# Fitting a helical minibinder to PadR

The surface this binder covers on its target, a bacterial PadR family transcriptional regulator, has three parts. A helical face presents a tyrosine, with a glutamate toward one end and arginines toward the other. Neighboring strands supply a tryptophan and a lysine, and between those two residues runs a loop containing glycine and prolines.

Target sequence: MDPDKYNTLRKGLLEFLILGIVSSGRVYVAEMMQRLSKTDFATQEGTLYPLLSKMRREQLLDYEWQESETGPPRKYYKLAAAGRKQLAEFREYWKSLTSLIDELGKPSCK

Starting binder, 87 residues: DLYEDFEDLIDDMLRMIRMIIRRNPGSPEEVLRQLDELEAHFLRIVRDMDLDDDDDDDVLLKARALSAIRFIFSFFRRRVERLARAS

Computed backbone of the complex, before any changes:
């Protein structure tokens, strides 16, 4: 996928991909980056960090610190109630959007 | 908002610094090593932040954030070194 061609759409989709990643359980930032790196949505922490901060301020995500015996503490994210609702709504919207694209693209029967 | 992003970042940074120091009470060398690694990490995050517009205020804020990061880590590094010498 050409990232410049769909840049604005990709930024909006990244938010929902993050919601999806954390929906199955708490996730460290490094794990999010690793999962995204296997896709067309690979991103840097400089992009991800402000996005996660924004999503927390919007109450889509919660976070907690986990101390480590041998290294620096790690921050993990989990889905807040508003984030769970937004992910569910997006999944339905996405299904309806793909159906609409198909329906409107059908040739006219004349 | 960029201001809010930097505020959150500084809060995270200070928490991690305090946790590093608390978890390594007898090992100033390990604390200093982890502080160096953490400083490099946060400088990289800020440096790589995407400022979609060429707003001069955003450029200045980013520069202030980088300077603040360097100042904070220098402060804690000196504090760790002083306490190590005092013991």
């Amino acid at each position: 996928m050409d990232p410049d061609k769909y840049n604005t759409l990709r930024k909006g989709l990244l938010e929902f991909l993050i919601l999806g990643i954390v929906s199955s359980g708490r996730v460290y930032v490094a794990e999010m980056m690793q999962r995204l790196s296997k896709t067309d949505f690979a991103t840097q922490e400089g992009t991800l960090y402000p996005l996660l901060s924004k999503m927390r301020r919007e109450q889509l995500l919660d976070y907690e610190w986990q101390e480590s015996e041998t290294g620096p503490p790690r921050k993990y994210y989990k889905l807040a109630a508003a984030g769970r609702k937004q992910l569910a709504e997006f999944r339905e919207y996405w299904k309806s959007l793909t159906s609409l694209i198909d329906e409107l693209g059908k040739p006219s029967c004349k | 908002d960029l201001y809010e992003d930097f505020e959150d970042l500084i809060d995270d940074m200070l928490r991690m610094i305090r946790m590093i120091i608390r978890r390594n009470p007898g090992s100033p060398e390990e604390v200093l090593r982890q502080l160096d690694e953490l400083e490099a990490h946060f400088l990289r995050i800020v440096r790589d932040m995407d400022l979609d517009d060429d707003d001069d205020d955003d450029v200045l804020l980013k520069a202030r954030a980088l300077s603040a990061i360097r100042f904070i880590f220098s402060f804690f590094r000196r504090r760790v070194e002083r306490l190590a010498r005092a013991s």

Nothing here is measured in a laboratory: structures and outcomes alike are computational predictions.

The binder begins with its first helix running from target Arg57, past Tyr49 and Trp65, to the loop. Its second helix meets target Glu45 and Tyr49. At each step, a script mutates the incumbent, the best design so far. Mutations always refer to the binder.

## The helical face and neighboring strands

Problem: What does Arg15Leu+Met16His+Ile45Lys do to the starting design?

Solution: The predicted effect is strongly negative. In the incumbent's first helix, Arg15 and Met16 lie against target Trp65, with the methionine also reaching target Pro73. In its second, Ile45 rests on target Glu45 and Tyr49. The variant cannot be placed reliably. Making two hydrophobic contact residues polar is a plausible cause, but no single mutation can be blamed.

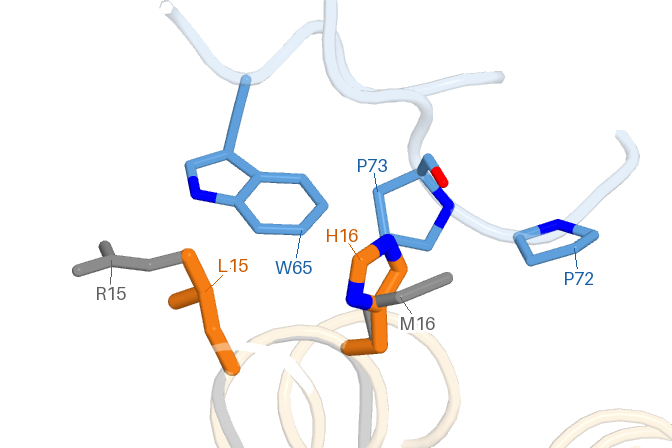
Arg15Leu and Met16His, overlaid on the incumbent's pose, with old side chains gray, new ones orange, and target Trp65, Pro72 and Pro73 blue. Each close-up shows one of several predicted models, with close polar atoms joined by dashes; some don't hold up in repeat predictions, and the text doesn't count them.

Problem: How does Asp8Ser+Ile45Asn fare?

Solution: It scores far below the incumbent. Binder Asp8, in the first helix, hydrogen-bonds to target Ser53 and forms salt bridges with target Arg56 and Arg57. Serine lacks that charge, while asparagine makes binder position 45 polar. Either could explain why no dependable binding arrangement emerges.

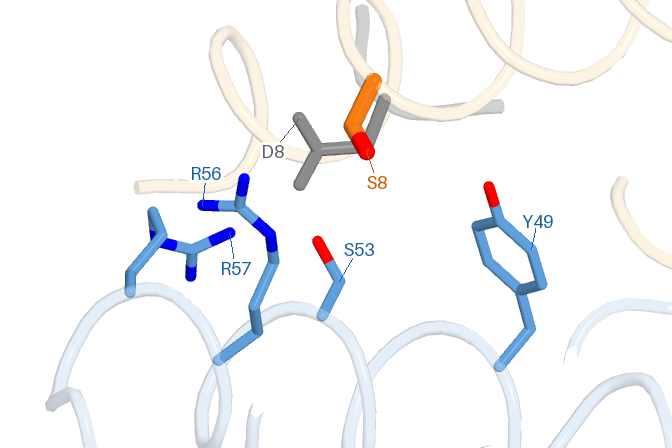
Asp8Ser beside target Tyr49, Ser53, Arg56 and Arg57.

Problem: What happens with Asp12Tyr alone?

Solution: This mutation is expected to reduce affinity sharply. From the first helix, binder Asp12 hydrogen-bonds to target Tyr49, touches target Trp65 and pairs with target Lys75. The variant's placement is uncertain, but a bulky, neutral ring probably cannot replace a small carboxylate at this junction of helix and strands.

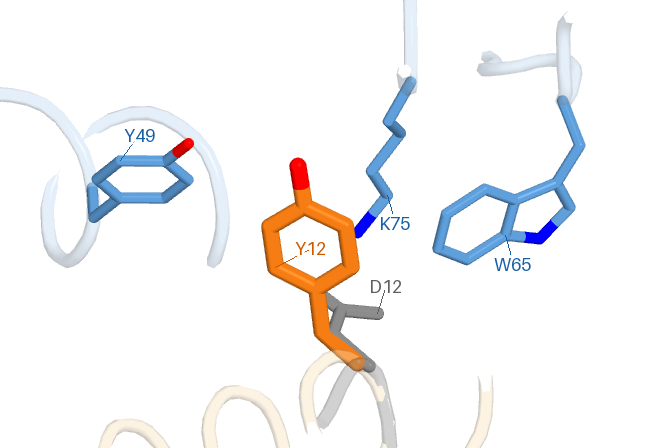
Asp12Tyr among target Tyr49, Trp65 and Lys75.

Problem: Where does Asp8Tyr+Ile45Pro land?

Solution: The pair is predicted to be very harmful, and no convincing complex appears. Tyrosine removes the charge facing target Arg56 and Arg57. Proline, which lacks a backbone amide hydrogen, may also distort the second helix where it meets target Tyr49.

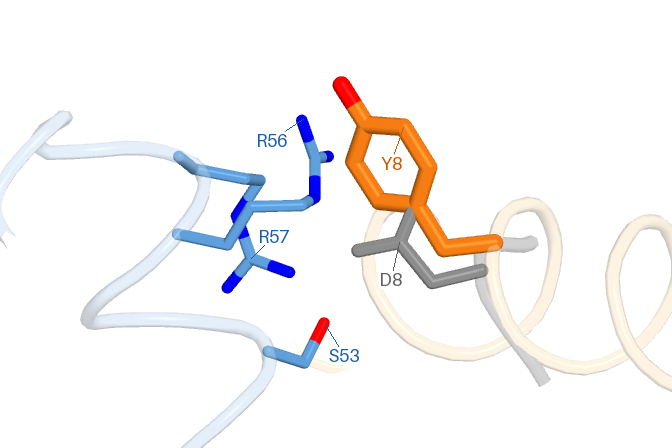
Asp8Tyr, overlaid on the incumbent's pose, near target Ser53, Arg56 and Arg57.

Problem: What follows from exchanging one hydrophobic residue for another with Met16Phe?

Solution: The variant scores below the incumbent. Phenylalanine still meets target Trp65 and Pro73, but other contacts shift: binder Met19 trades target Glu67 for Trp65, and binder Asp8 loses its hydrogen bond to target Ser53. The rigid ring may seat the helix less comfortably than flexible methionine does.

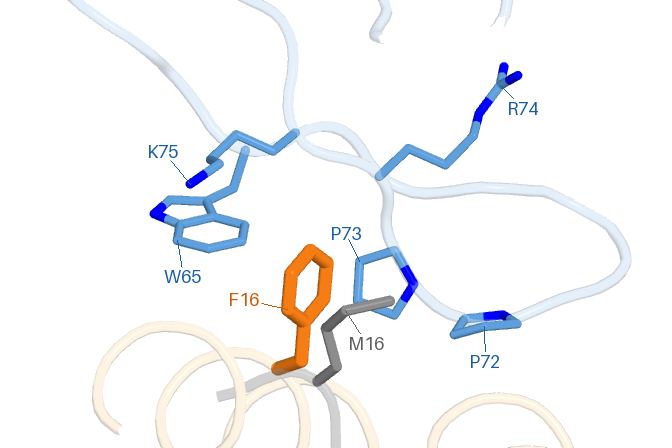
Met16Phe with target Trp65, Pro72, Pro73, Arg74 and Lys75.

Problem: How does the charge reversal Glu4Arg play out?

Solution: It is predicted to be harmless, with no real gain, so the incumbent stays. Near the start of the first helix, a salt bridge to target Arg57 becomes a meeting of like charges, although the side chains still touch. Binder Asp48 also loses contact with target Gln44. This peripheral salt bridge seems to contribute little.

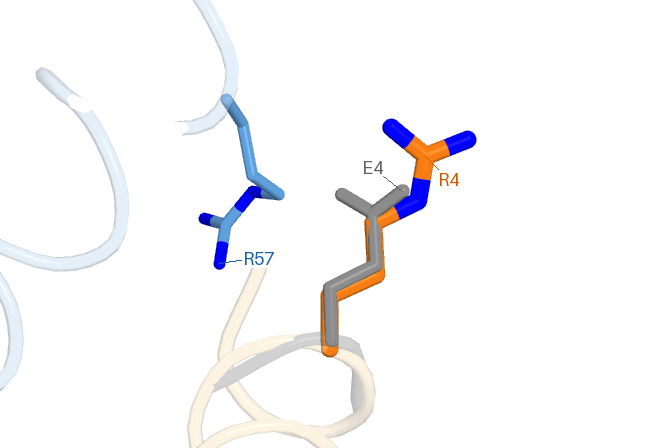
Glu4Arg next to target Arg57.

Problem: What is the result of Asp12Tyr+Arg22Lys+Ile45Val?

Solution: A large drop in affinity is expected, and the binder has no trustworthy position. Lysine keeps the charge that binder Arg22 offers target Glu67, and valine keeps position 45 hydrophobic. Asp12Tyr is very damaging alone and could account for the result, leaving those conservative swaps unjudged.

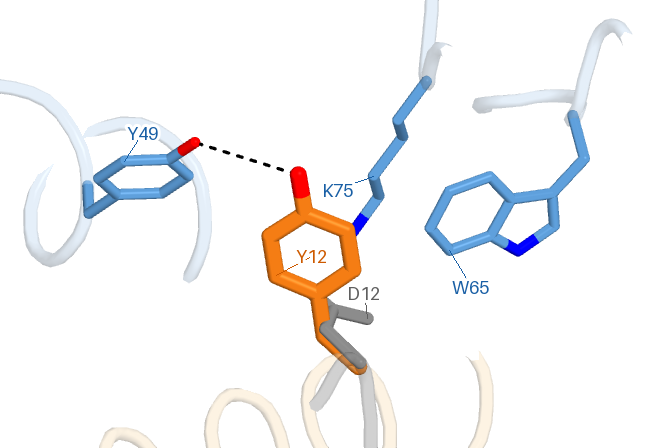
Asp12Tyr facing target Tyr49, Trp65 and Lys75.

Problem: And Asp8Glu+Ile45Arg?

Solution: This step scores far below the incumbent, without a reliable model of the complex. Glutamate lengthens the acid facing target Arg56 and Arg57, while arginine puts a long, charged chain where isoleucine meets target Tyr49. Keeping a negative charge at binder position 8 is evidently not enough in this combination.

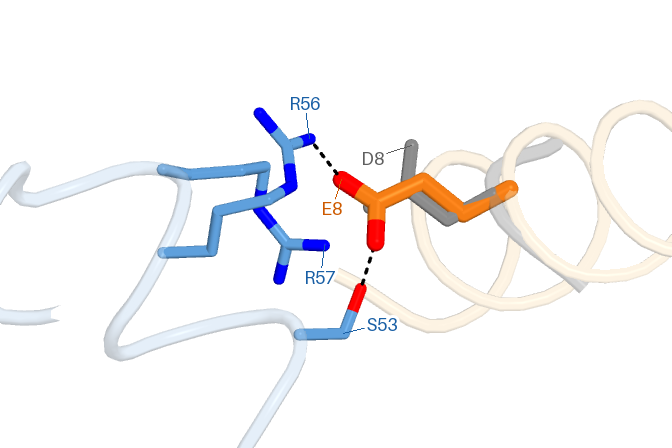
Asp8Glu alongside target Ser53, Arg56 and Arg57.

## Around target Gln44 and the proline loop

Problem: What does Leu9Asp+Asp48Thr bring?

Solution: Its predicted effect is strongly negative. Binder Leu9, in the first helix, rests on target Tyr49, whereas aspartate only grazes target Ser53. At the end of the second helix, threonine keeps the contact with target Gln44 and adds a hydrogen bond to the backbone of target Gly46. New contacts also form at the proline loop, but binder Asp8 and Asp12 lose their hydrogen bonds. Removing hydrophobic cover from target Tyr49 plausibly outweighs the gains.

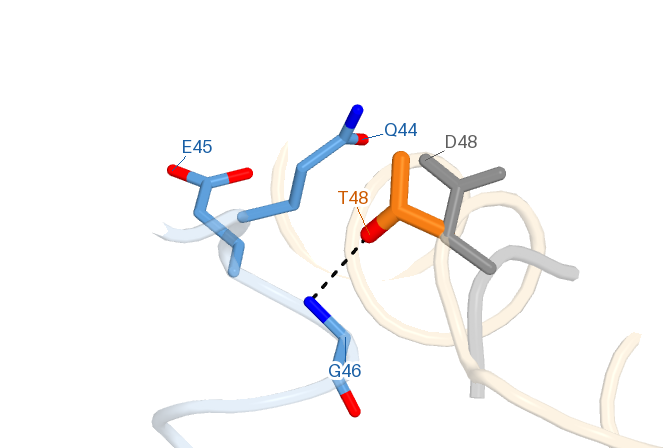
Asp48Thr near target Gln44, Glu45 and Gly46.

Problem: How does Gln34Met+Asp48Glu, both in the second helix, compare?

Solution: The pair is expected to enhance affinity and becomes the incumbent. Binder Gln34 only brushes the proline loop, while methionine settles against target Gly71. Binder Glu48 still touches target Gln44 and now hydrogen-bonds to the backbone of target Glu45 and Gly46, probably thanks to its longer reach. Either mutation may drive the gain, which comes despite binder Arg22 losing its salt bridge to target Glu67 and binder Phe42 leaving target Tyr49.

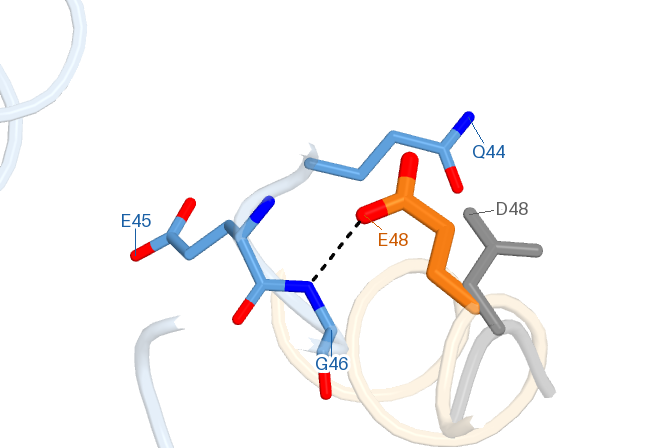
Asp48Glu with target Gln44, Glu45 and Gly46.

Problem: What do the aromatics of Arg15Trp+Glu30Tyr+Glu48Tyr do?

Solution: Together they are predicted to be harmful. Binder Trp15 reaches target Pro73 as well as Trp65, while binder Tyr30, like the glutamate before it, scarcely meets the loop. Binder Tyr48 makes a backbone hydrogen bond with target Gln44 but gives up the bonds to target Glu45 and Gly46, and binder Met19 leaves target Glu67. The added bulk apparently fails to repay those losses.

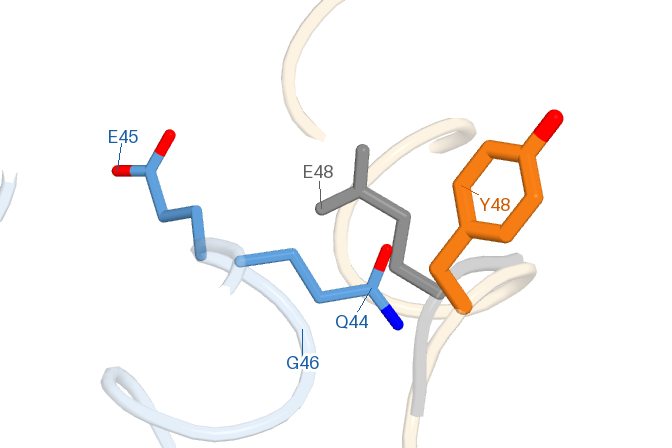
Glu48Tyr beside target Gln44, Glu45 and Gly46.

## The binder's helices, at and behind the contact face

Problem: What comes of Phe73Ala, in the third helix?

Solution: It scores above the incumbent and is carried forward. Neither side chain has a lasting contact with the target. Elsewhere, binder Met19 gains contact with target Trp65, and binder Arg44 forms a salt bridge with target Glu45. Removing the ring may let the helices settle differently, so the benefit is presumably indirect.

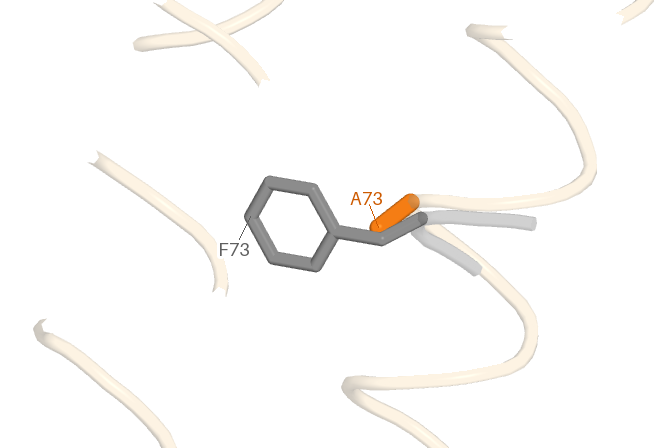
Phe73Ala, with no target residue close enough to draw.

Problem: What is the effect of Arg15Thr+Met34Glu+Leu43Glu?

Solution: The predicted effect is neutral, and the incumbent is retained. Threonine still touches target Trp65. Glutamate at binder position 34 keeps target Gly71 but not Pro72, which the incumbent's methionine now also reaches. Binder position 43, in the second helix, has no stable target contact either way.

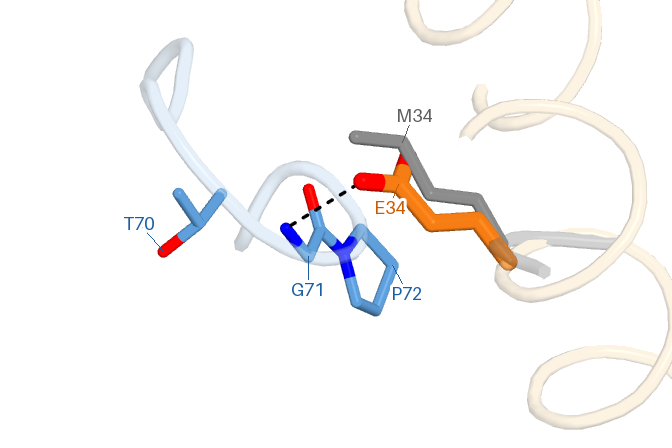
Met34Glu by target Thr70, Gly71 and Pro72.

Problem: How does Ile45Asp behave by itself?

Solution: It is expected to reduce affinity greatly. Isoleucine's packing against target Glu45 and Tyr49 gives way to contact with target Gly46, and the new carboxylate sits close to that of target Glu45. Binder Glu48 loses its hydrogen bond to that residue's backbone, and binder Met49 leaves target Gly46. Lost hydrophobic contact and charge repulsion probably both contribute.

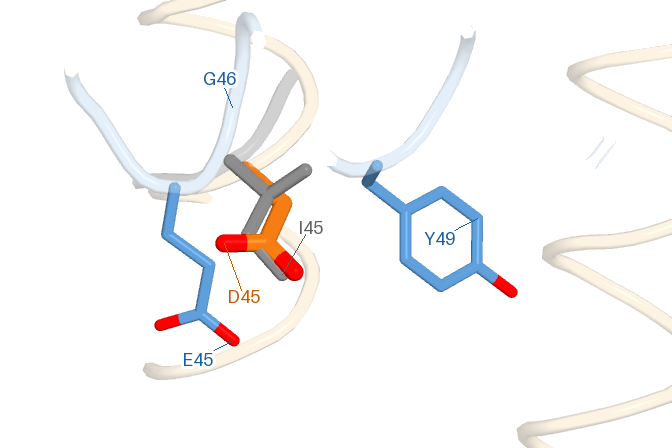
Ile45Asp among target Glu45, Gly46 and Tyr49.

Problem: What changes with Asp1Ser+Glu30Arg?

Solution: The variant scores about level with the incumbent and is not adopted. The binder's first residue only skims target Arg57, before and after. In the second helix, binder Arg30 adds hydrogen bonds to the backbone of target Glu69 and Thr70, where glutamate has no steady contact. Such bonds may gain little over bonds to water.

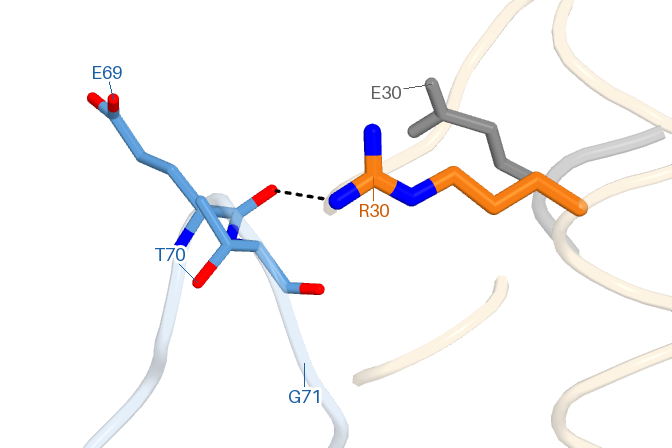
Glu30Arg near target Glu69, Thr70 and Gly71.

Problem: Where does Arg15Thr+Val31Ala+Leu51Val stand?

Solution: The combination is predicted to be helpful, and all three mutations join the incumbent. Threonine preserves arginine's contact with target Trp65. Binder positions 31, in the second helix, and 51, in the following loop, make no persistent target contact in either design. The contacts do not explain this gain.

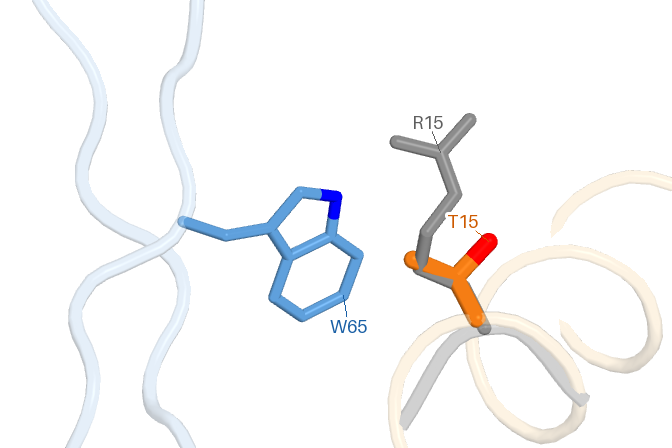
Arg15Thr next to target Trp65.

Problem: What about Ile10Leu+Met13Ala, in the first helix?

Solution: Predicted affinity is essentially unchanged, so the incumbent stands. Neither position engages the target steadily before or after, which fits the tolerance.

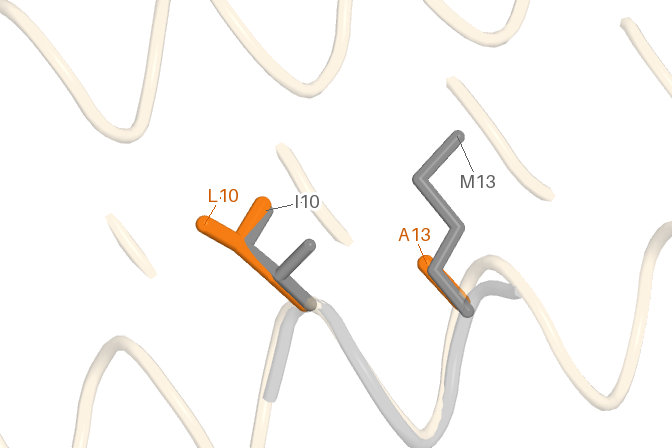
Ile10Leu and Met13Ala, with no target residue near enough to show.

## The whole interface

The best design carries Arg15Thr+Val31Ala+Gln34Met+Asp48Glu+Leu51Val+Phe73Ala. It scores far above the start, and its interface is predicted with confidence.

Final sequence: DLYEDFEDLIDDMLTMIRMIIRRNPGSPEEALRMLDELEAHFLRIVREMDVDDDDDDDVLLKARALSAIRFIASFFRRRVERLARAS

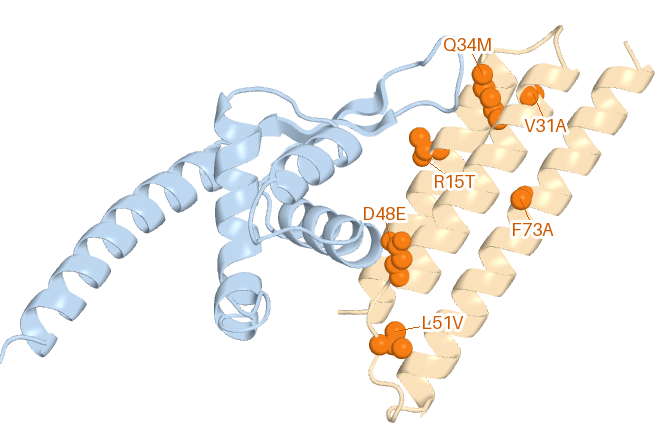
The final complex, with the target pale blue, the binder pale orange and side chains that differ from the start as orange spheres.

The predictions favor acids facing the target's basic residues. The clearest case is binder Asp12, which links target Tyr49, Trp65 and Lys75. Binder Asp8, opposite target Arg56 and Arg57, also looks worth keeping, although it is never mutated alone. The charge at binder position 4 appears dispensable.

They also favor aliphatic side chains against the target's rings: binder Leu9 and Ile45 on target Tyr49, and binder Met16 and Met19 on target Trp65 and Pro73. Threonine suffices at binder position 15. At the edges, binder Met34 on the proline loop and Glu48 on the backbone of target Glu45 and Gly46 are favored as a pair. Away from the interface, alanine is preferred to phenylalanine at binder position 73.

On the binder, the predictions argue against tyrosine at 12, phenylalanine at 16 and aspartate at 45. With less certainty, they also disfavor other polar replacements for the hydrophobic residues covering target Tyr49.